# Nanobody design against a DUF2171 domain-containing protein

The target is a DUF2171 domain-containing protein from Alphaproteobacteria.

Target sequence: MFNDTKFRAAALIRPGMEVITSDGKRAGYVVSVNTGEIITRSPERHIALEWVRRVEDDVYLGLRAQQLMWE

Starting nanobody, numbered sequentially along the chain: QVQLVESGGGLVQAGGSLRLSCAASGYTFRILAMGWFRQAPGKEREGVAAMIFNNDVPLYADSVKGRFTISRDKGKNTVYLQMDSLKPEDTATYYCAANIPRSRNTNDIHWGQGTQVTVSS

A model of the two together, with the target as the first chain:
Amino acid sequence: MFNDTKFRAAALIRPGMEVITSDGKRAGYVVSVNTGEIITRSPERHIALEWVRRVEDDVYLGLRAQQLMWE
Amino acid sequence: QVQLVESGGGLVQAGGSLRLSCAASGYTFRILAMGWFRQAPGKEREGVAAMIFNNDVPLYADSVKGRFTISRDKGKNTVYLQMDSLKPEDTATYYCAANIPRSRNTNDIHWGQGTQVTVSS
Repeated sequence: MFNDTKFRAAALIRPGMEVITSDGKRAGYVVSVNTGEIITRSPERHIALEWVRRVEDDVYLGLRAQQLMWE
Repeated sequence: QVQLVESGGGLVQAGGSLRLSCAASGYTFRILAMGWFRQAPGKEREGVAAMIFNNDVPLYADSVKGRFTISRDKGKNTVYLQMDSLKPEDTATYYCAANIPRSRNTNDIHWGQGTQVTVSS
């Protein structure tokens, strides 16, 4: 789903921003934004733009850290 | 104030192609992204395609992936939407949109007047 919210968010996301879960945990740093996803490092994740709630100095998700468990 | 000038809409047979263009003018803040939204009567406006200017990353709605291609002129605030394999479902008013900073962490979307795309079966 591509709407006004995604258009706003995608334009503000920059490499090096930290990604923060809805429960306040760190989920890595933005490397790039590709079609529909944020790619992070430390750790590497592919996070759908639909989960982005807002972008400030950091990228805030509507997902809890447990929902992003990697392993 | 930013002004968006759209062109390229029209009537086309299903399976056909159209190319939309949109040029932004007016000197204010740097444009962060430009793209295309569409709205059919009785439906909500939906995003079609956008180009993020800081890294030239395209975004597409799932319904147009593989059929539409967004591109831009480097160094200009002009975007193009190549629409191929058009379907009657693509019939809508297409609006150019520009994403412009409003404050440190917020932005505004500026809209063109829209151009009609009608795809007949």

Every structure and every binding outcome on this page was computed from models; nothing was measured at the bench.

## Round 1: Asn55 to Ser, Leu59 to Phe

Both substitutions fell in CDR2 of the starting design, the first current lead. Asn55 only grazed the target's Val33, while Leu59 packed against the target's Phe2. Predicted binding was about the same, so the lead stayed as it was. Ser55 had no lasting contact. Phe59 gave up Phe2 but reached the target's Ala10, Val33, Asn34, Thr35 and Leu49. The larger aromatic ring probably exchanged one set of contacts for another without a net gain.

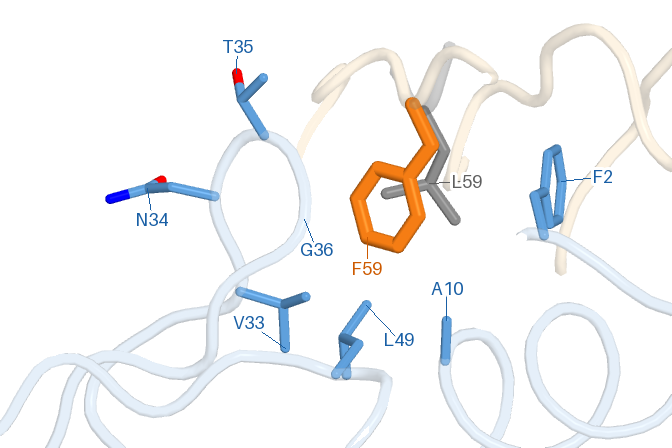
Close-up of Leu59 to Phe beside target residues Phe2, Ala10, Val33, Asn34, Thr35, Gly36 and Leu49, with the old side chain gray, the new one orange and the target blue. Here and below, any dashes link polar atoms that lie close in one sampled model; a bond that most other predictions lack is treated as absent in the text.

## Round 2: Asn99 to Thr, Asn107 to Gly

These two CDR3 positions faced a target helix. Asn99's side chain hydrogen-bonded to the backbone of the target's Phe7 and packed against Phe7 and Ala11. Asn107 held the target's Arg8 through its backbone and its side chain. Again the prediction hardly moved, and the current lead was kept. Thr99 touched only Ala11, and Gly107 kept just the backbone hydrogen bond to Arg8. Apparently the lost side-chain hydrogen bonds were worth little, or small gains by the binder's Ala33 and Leu59 made up for them.

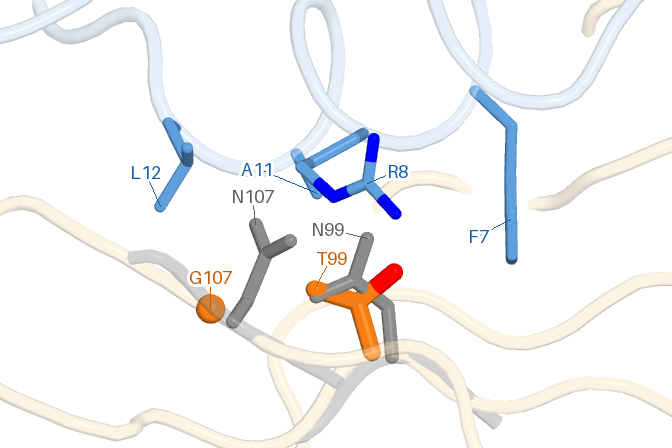
Close-up of Asn99 to Thr and Asn107 to Gly beside target residues Phe7, Arg8, Ala11 and Leu12.

## Round 3: Asn55 to Phe, Asn107 to Ala

Asn55 was still a near-idle CDR2 residue beside the target's Val33, and Asn107 still gripped the target's Arg8. With both substitutions the design was predicted to bind far more tightly, and it became the current lead. Phe55 packed against the target's Ile13, Arg14, Pro15, Val30, Ser32 and Val33. Ala107 kept its backbone hydrogen bond to Arg8 and met the target's Leu12. Next door, the binder's Asn54 gained hydrogen bonds to the backbone of the target's Ala11 and Ile13. A large aromatic side chain suits this mostly nonpolar patch, which may explain much of the gain, though the round doesn't separate the two substitutions.

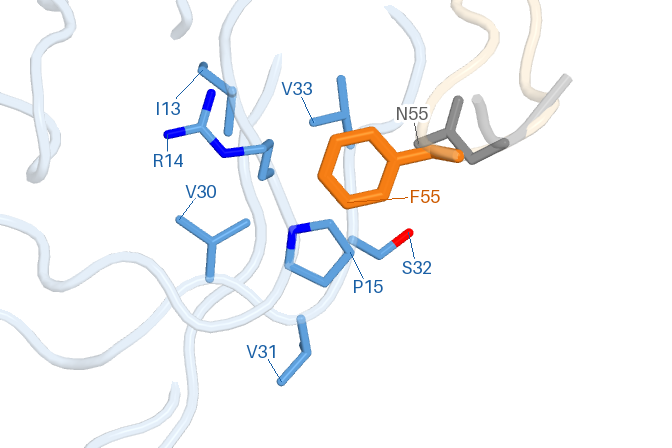
Close-up of Asn55 to Phe beside target residues Ile13, Arg14, Pro15, Val30, Val31, Ser32 and Val33.

## Round 4: Asn54 to Arg, Asn99 to Val

In the current lead, Asn54 in CDR2 made those hydrogen bonds to the backbone of Ala11 and Ile13, and Asn99 in CDR3 lay against Phe7 and Ala11. Predicted binding was stronger, and both substitutions were carried forward. Arg54 kept the hydrogen bond to Ile13's backbone and packed along the target's Arg14, despite the like charges. Val99 covered the target's Phe7, Arg8 and Ala11. A nonpolar side chain plausibly fits better than Asn between Phe7 and Ala11, but the credit can't be divided.

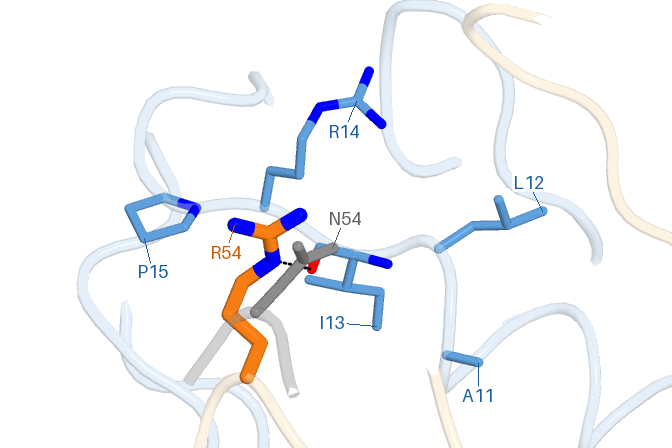
Close-up of Asn54 to Arg beside target residues Ala11, Leu12, Ile13, Arg14 and Pro15.

## Round 5: Phe55 to Arg, Arg104 to Glu

Phe55 packed against the target's Ile13, Pro15, Ser32 and Val33. Arg104, in CDR3, formed a salt bridge with the target's Asp57 and a backbone hydrogen bond to Arg14. The new pair was predicted to bind far more weakly, and the lead was unchanged. Arg55 merely brushed Pro15 and Val31, and Glu104 found no stable partner. Glu reverses the charge facing Asp57, a likely part of the loss.

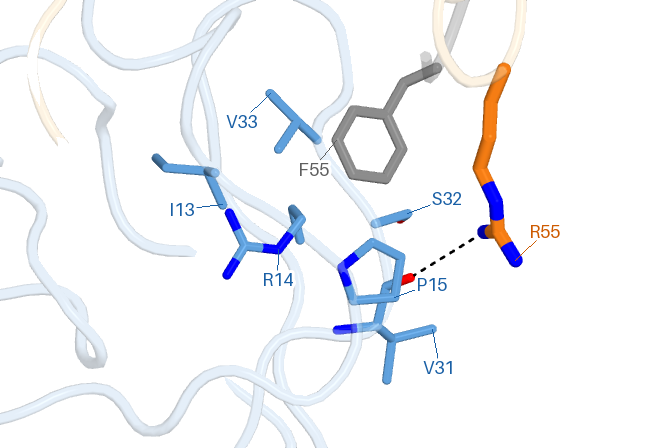
Close-up of Phe55 to Arg beside target residues Ile13, Arg14, Pro15, Val31, Ser32 and Val33.

## Round 6: Leu32 to Asn, Pro58 to Leu

Leu32 in CDR1 sat lightly near the target's Ala11 and Leu12, and Pro58 in CDR2 was just within reach of Thr35. Predicted binding was weaker, so neither substitution was kept. Asn32 actually gained a hydrogen bond to Ala11's backbone and packed against that residue, while Leu58 lost touch with the target. These contacts don't explain the drop; a polar side chain beside nonpolar Ala11 and Leu12 may be part of it.

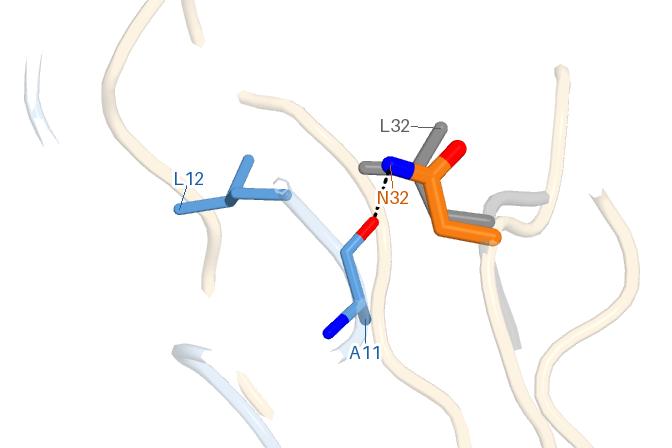
Close-up of Leu32 to Asn beside target residues Ala11 and Leu12.

## Round 7: Gly35 to Arg, Val57 to Ala

Gly35, in CDR1, lay close to the target's Phe7 with little contact. Val57, in CDR2, packed against the target's Asn34 and Thr35. The outcome was a large loss in predicted binding, and the lead stood. Arg35 formed a salt bridge with the target's Asp4 and packed against Phe2 and Phe7, yet the binder's framework Phe37 lost Asn3, Asp4 and Phe7. Ala57 shifted to Val33. Most likely the bulky Arg displaced Phe37's contacts.

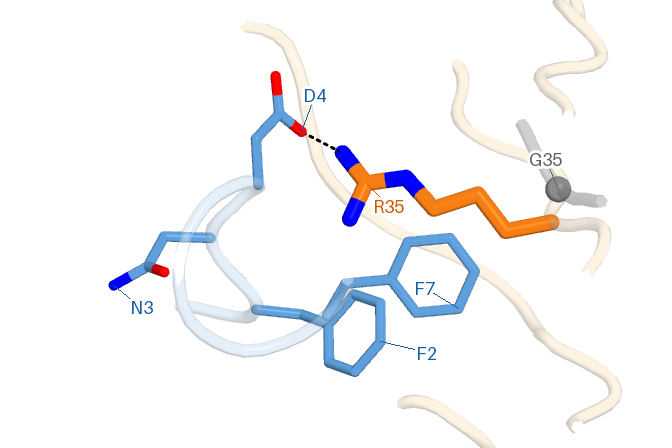
Close-up of Gly35 to Arg beside target residues Phe2, Asn3, Asp4 and Phe7.

## Round 8: Arg54 to Lys, Phe55 to Val

Arg54 hydrogen-bonded to the backbone of the target's Ile13 and packed along Arg14; its neighbor Phe55 filled the patch from Ile13 to Val33. Together the substitutions were predicted to bind far more weakly, and the current lead remained. Lys54 was left near Arg14 with only the like charge, and Val55 just reached Val33. Val is probably too small to cover what Phe covered.

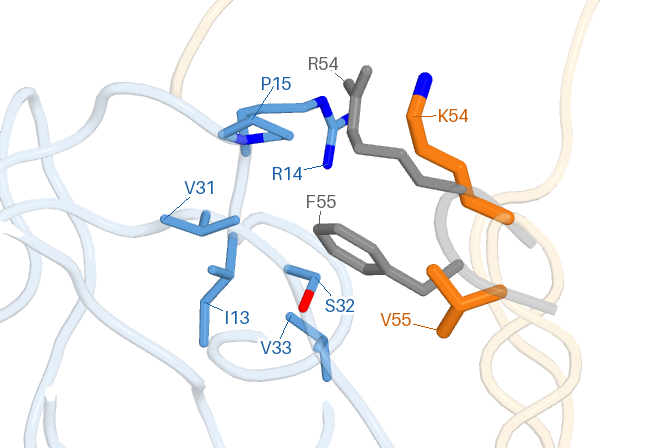
Close-up of Arg54 to Lys and Phe55 to Val beside target residues Ile13, Arg14, Pro15, Val31, Ser32 and Val33.

## Round 9: Val57 to Ser, Thr106 to Ser

Val57 packed against the target's Asn34 and Thr35, while Thr106 in CDR3 made only slight contact with Leu12. This design was predicted to bind more tightly and became the current lead with both substitutions. Ser57 hydrogen-bonded to the backbone of Thr35 and packed against Val33; Ser106 behaved much like Thr106. The likelier contributor is Ser57, whose hydroxyl allows a hydrogen bond that Val's side chain cannot make.

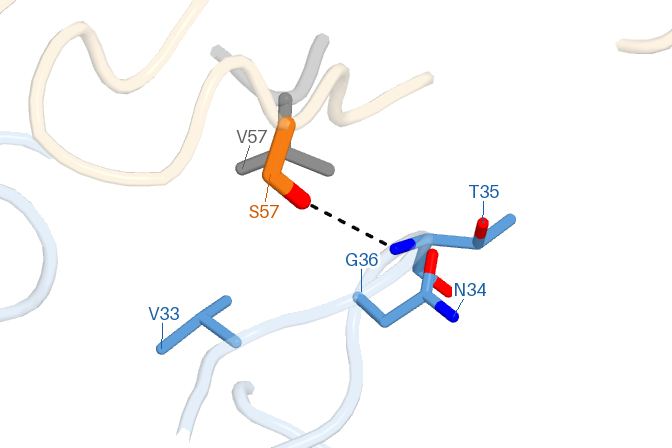
Close-up of Val57 to Ser beside target residues Val33, Asn34, Thr35 and Gly36.

## Round 10: Leu32 to Phe, Ser57 to Asp

Leu32 packed against the target's Ala11, and Ser57 held Val33 and the backbone of Thr35. Predicted binding fell sharply, leaving the lead in place. Phe32 added Leu12 to its contacts, and Asp57 kept the hydrogen bond to Thr35 but swapped Val33 for Asn34. In CDR3, the binder's Ala97 and Ile109 lost the target's Phe7, and Arg104 lost its backbone hydrogen bond to Arg14. Phe32's extra bulk may have disturbed that loop, but Asp57 could also be responsible.

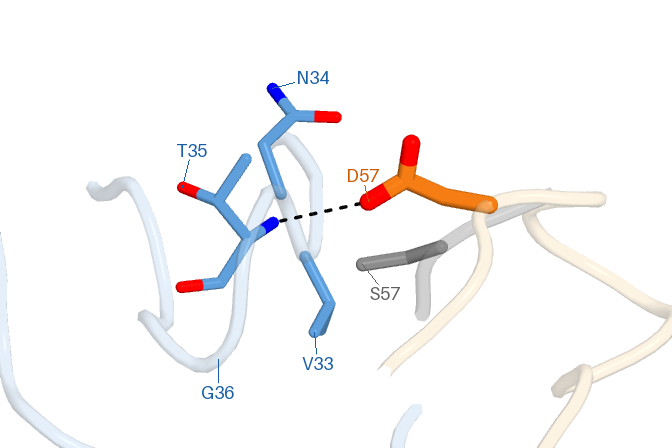
Close-up of Ser57 to Asp beside target residues Val33, Asn34, Thr35 and Gly36.

## Round 11: Ser57 to Pro, Ser106 to Ala

Ser57 again offered its hydrogen bond to Thr35's backbone, and Ser106 its faint contact with Leu12. The pair was predicted to bind far more weakly and was dropped. Pro57 packed only against the target's Asn34, while Ala106 was no different in contact from Ser106. The binder's Ala97 and Ile109 also lost Phe7, although Arg54 gained hydrogen bonds to the backbone of Ala11 and Ile13. Pro's side chain cannot replace Ser's hydrogen bond, which probably accounts for some of the loss.

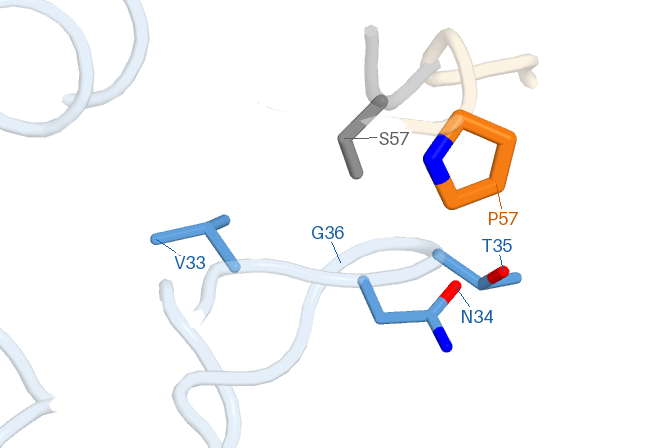
Close-up of Ser57 to Pro beside target residues Val33, Asn34, Thr35 and Gly36.

## Round 12: Phe55 to Pro, Ile109 to Val

Phe55 packed against the target's Ile13, Arg14, Pro15, Ser32 and Val33, and Ile109 in CDR3 against Asp4, Phe7 and Arg8. Predicted binding was far weaker, so the current lead held. Pro55 had no steady contact; Val109 lost only Asp4. The smaller, non-aromatic Pro probably left the patch uncovered.

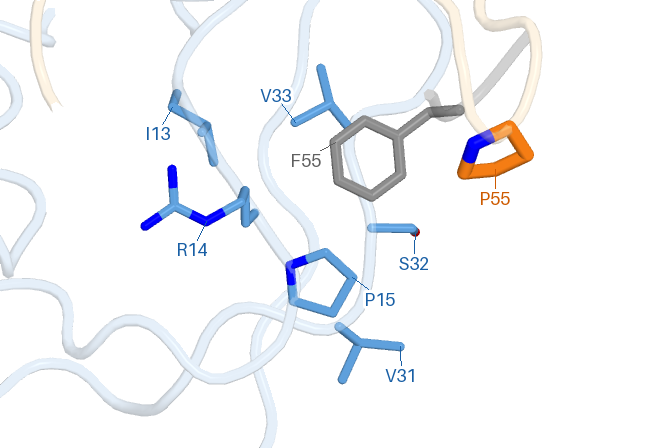
Close-up of Phe55 to Pro beside target residues Ile13, Arg14, Pro15, Val31, Ser32 and Val33.

## Round 13: Phe55 to Met, Asn105 to Pro

Phe55 had the same five target neighbors, and Asn105 in CDR3 hydrogen-bonded to the target's Arg14 and Asp57 while packing against Glu56. The result was another large predicted loss, and nothing was carried forward. Met55 touched all five residues that Phe55 had. Pro105 kept only Glu56, and the binder's Ser57 and Arg104 lost their hydrogen bonds to Thr35 and Arg14. Since Pro's side chain cannot hydrogen-bond, position 105 is a plausible source of trouble, but Met55 isn't cleared.

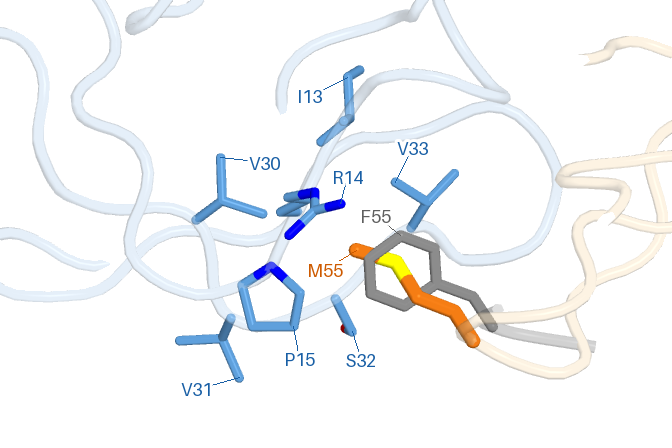
Close-up of Phe55 to Met beside target residues Ile13, Arg14, Pro15, Val30, Val31, Ser32 and Val33.

## Round 14: Gly35 to Ile, Val99 to Met

Gly35 sat just short of firm contact with the target's Phe7, and Val99 packed against Phe7, Arg8 and Ala11. The design was predicted to bind more weakly, and the lead was retained. Ile35 packed against Phe7, but Met99 lost it, as did the binder's Ala33; Phe37 lost Phe2 and Asn3. Added bulk at these positions probably crowded out existing contacts.

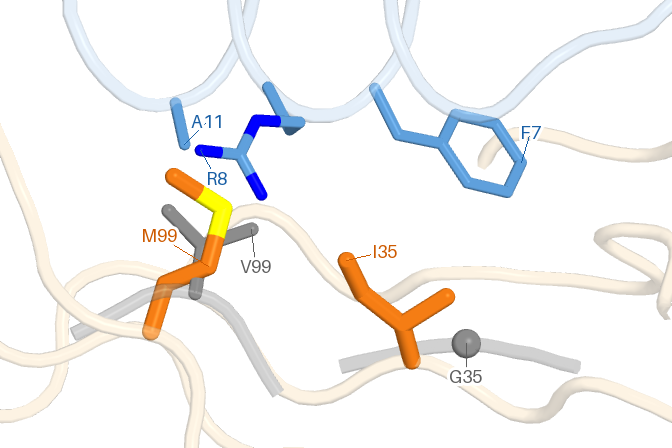
Close-up of Gly35 to Ile and Val99 to Met beside target residues Phe7, Arg8 and Ala11.

## Round 15: Val99 to Leu, Asn105 to His

Val99 filled the space by Phe7, Arg8 and Ala11, and Asn105 hydrogen-bonded to the target's Arg14 and Asp57. Predicted binding was weaker, and the current lead was kept. Leu99 lost Ala11. His105 packed against Glu56 and Asp57 without either hydrogen bond, and Arg104's backbone hydrogen bond to Arg14 disappeared. The lost polar contacts are a reasonable explanation, though Leu99 may share the blame.

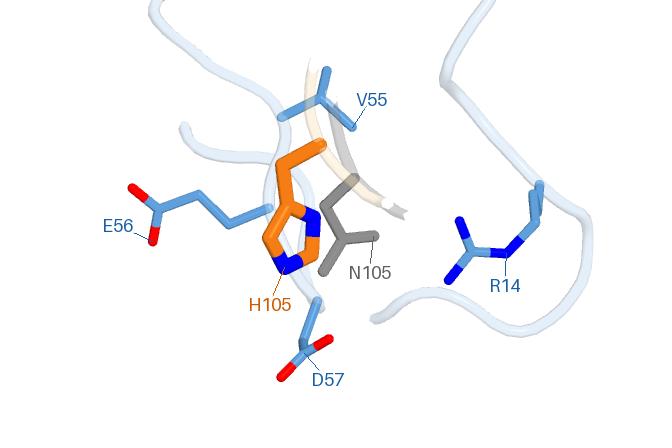
Close-up of Asn105 to His beside target residues Arg14, Val55, Glu56 and Asp57.

## Round 16: Arg54 to Ile, Phe55 to Gly

Arg54 packed against the target's Arg14 and Pro15, beside Phe55 in its patch. The pair was predicted to bind far more weakly, and the lead did not change. Ile54 touched the same two residues, while Gly55 had no steady contact. Gly has no side chain to cover the patch, which probably explains much of the loss.

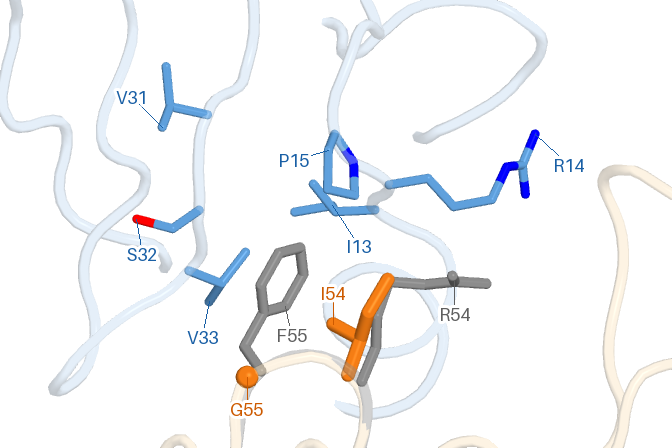
Close-up of Arg54 to Ile and Phe55 to Gly beside target residues Ile13, Arg14, Pro15, Val31, Ser32 and Val33.

## Final design

The best design was the lead from round 9, carrying Arg54, Phe55, Ser57, Val99, Ser106 and Ala107. It is predicted to bind far more tightly than the start, with moderate confidence in its modeled interface.

Final sequence: QVQLVESGGGLVQAGGSLRLSCAASGYTFRILAMGWFRQAPGKEREGVAAMIFRFDSPLYADSVKGRFTISRDKGKNTVYLQMDSLKPEDTATYYCAAVIPRSRNSADIHWGQGTQVTVSS

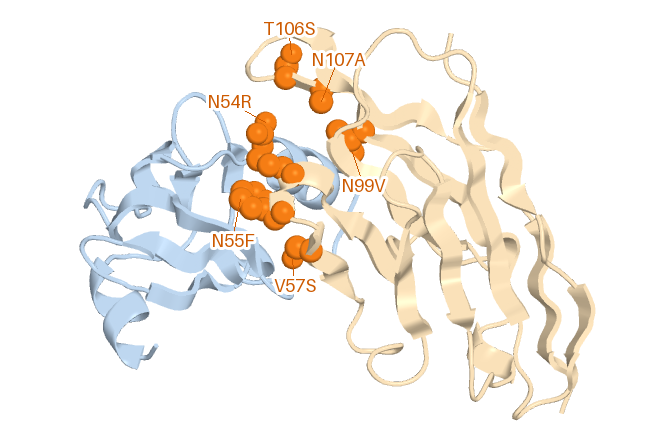
The whole final complex, with the target pale blue, the binder pale orange and the side chains that differ from the start shown as orange spheres.

## What this target wants from a binder

The predictions favor a large aromatic side chain at position 55, over the target's Ile13, Pro15 and Val33. Every replacement of Phe55 came with a large predicted loss, always alongside a second substitution. Met kept the contacts, so contact alone may not be enough.

At position 57, a small side chain that can hydrogen-bond to Thr35's backbone is favored. Ser did best; Asp kept that bond yet appeared in a much weaker design, so a negative charge there is doubtful. Position 99 seems to want a compact nonpolar side chain against Phe7 and Ala11, with Val ahead of the pairs containing Leu or Met.

Near the target's Arg14 and Asp57, the predictions favor keeping Asn105 for its hydrogen bonds and Arg104 for its salt bridge. Arg54 is also worth keeping, although its replacements were tested only together with changes to Phe55. Gly35 and Leu32 are best left alone: bulk at 35, and either Asn or Phe at 32, came with weaker predictions. Above all, avoid emptying the patch under Phe55 or putting a charge there.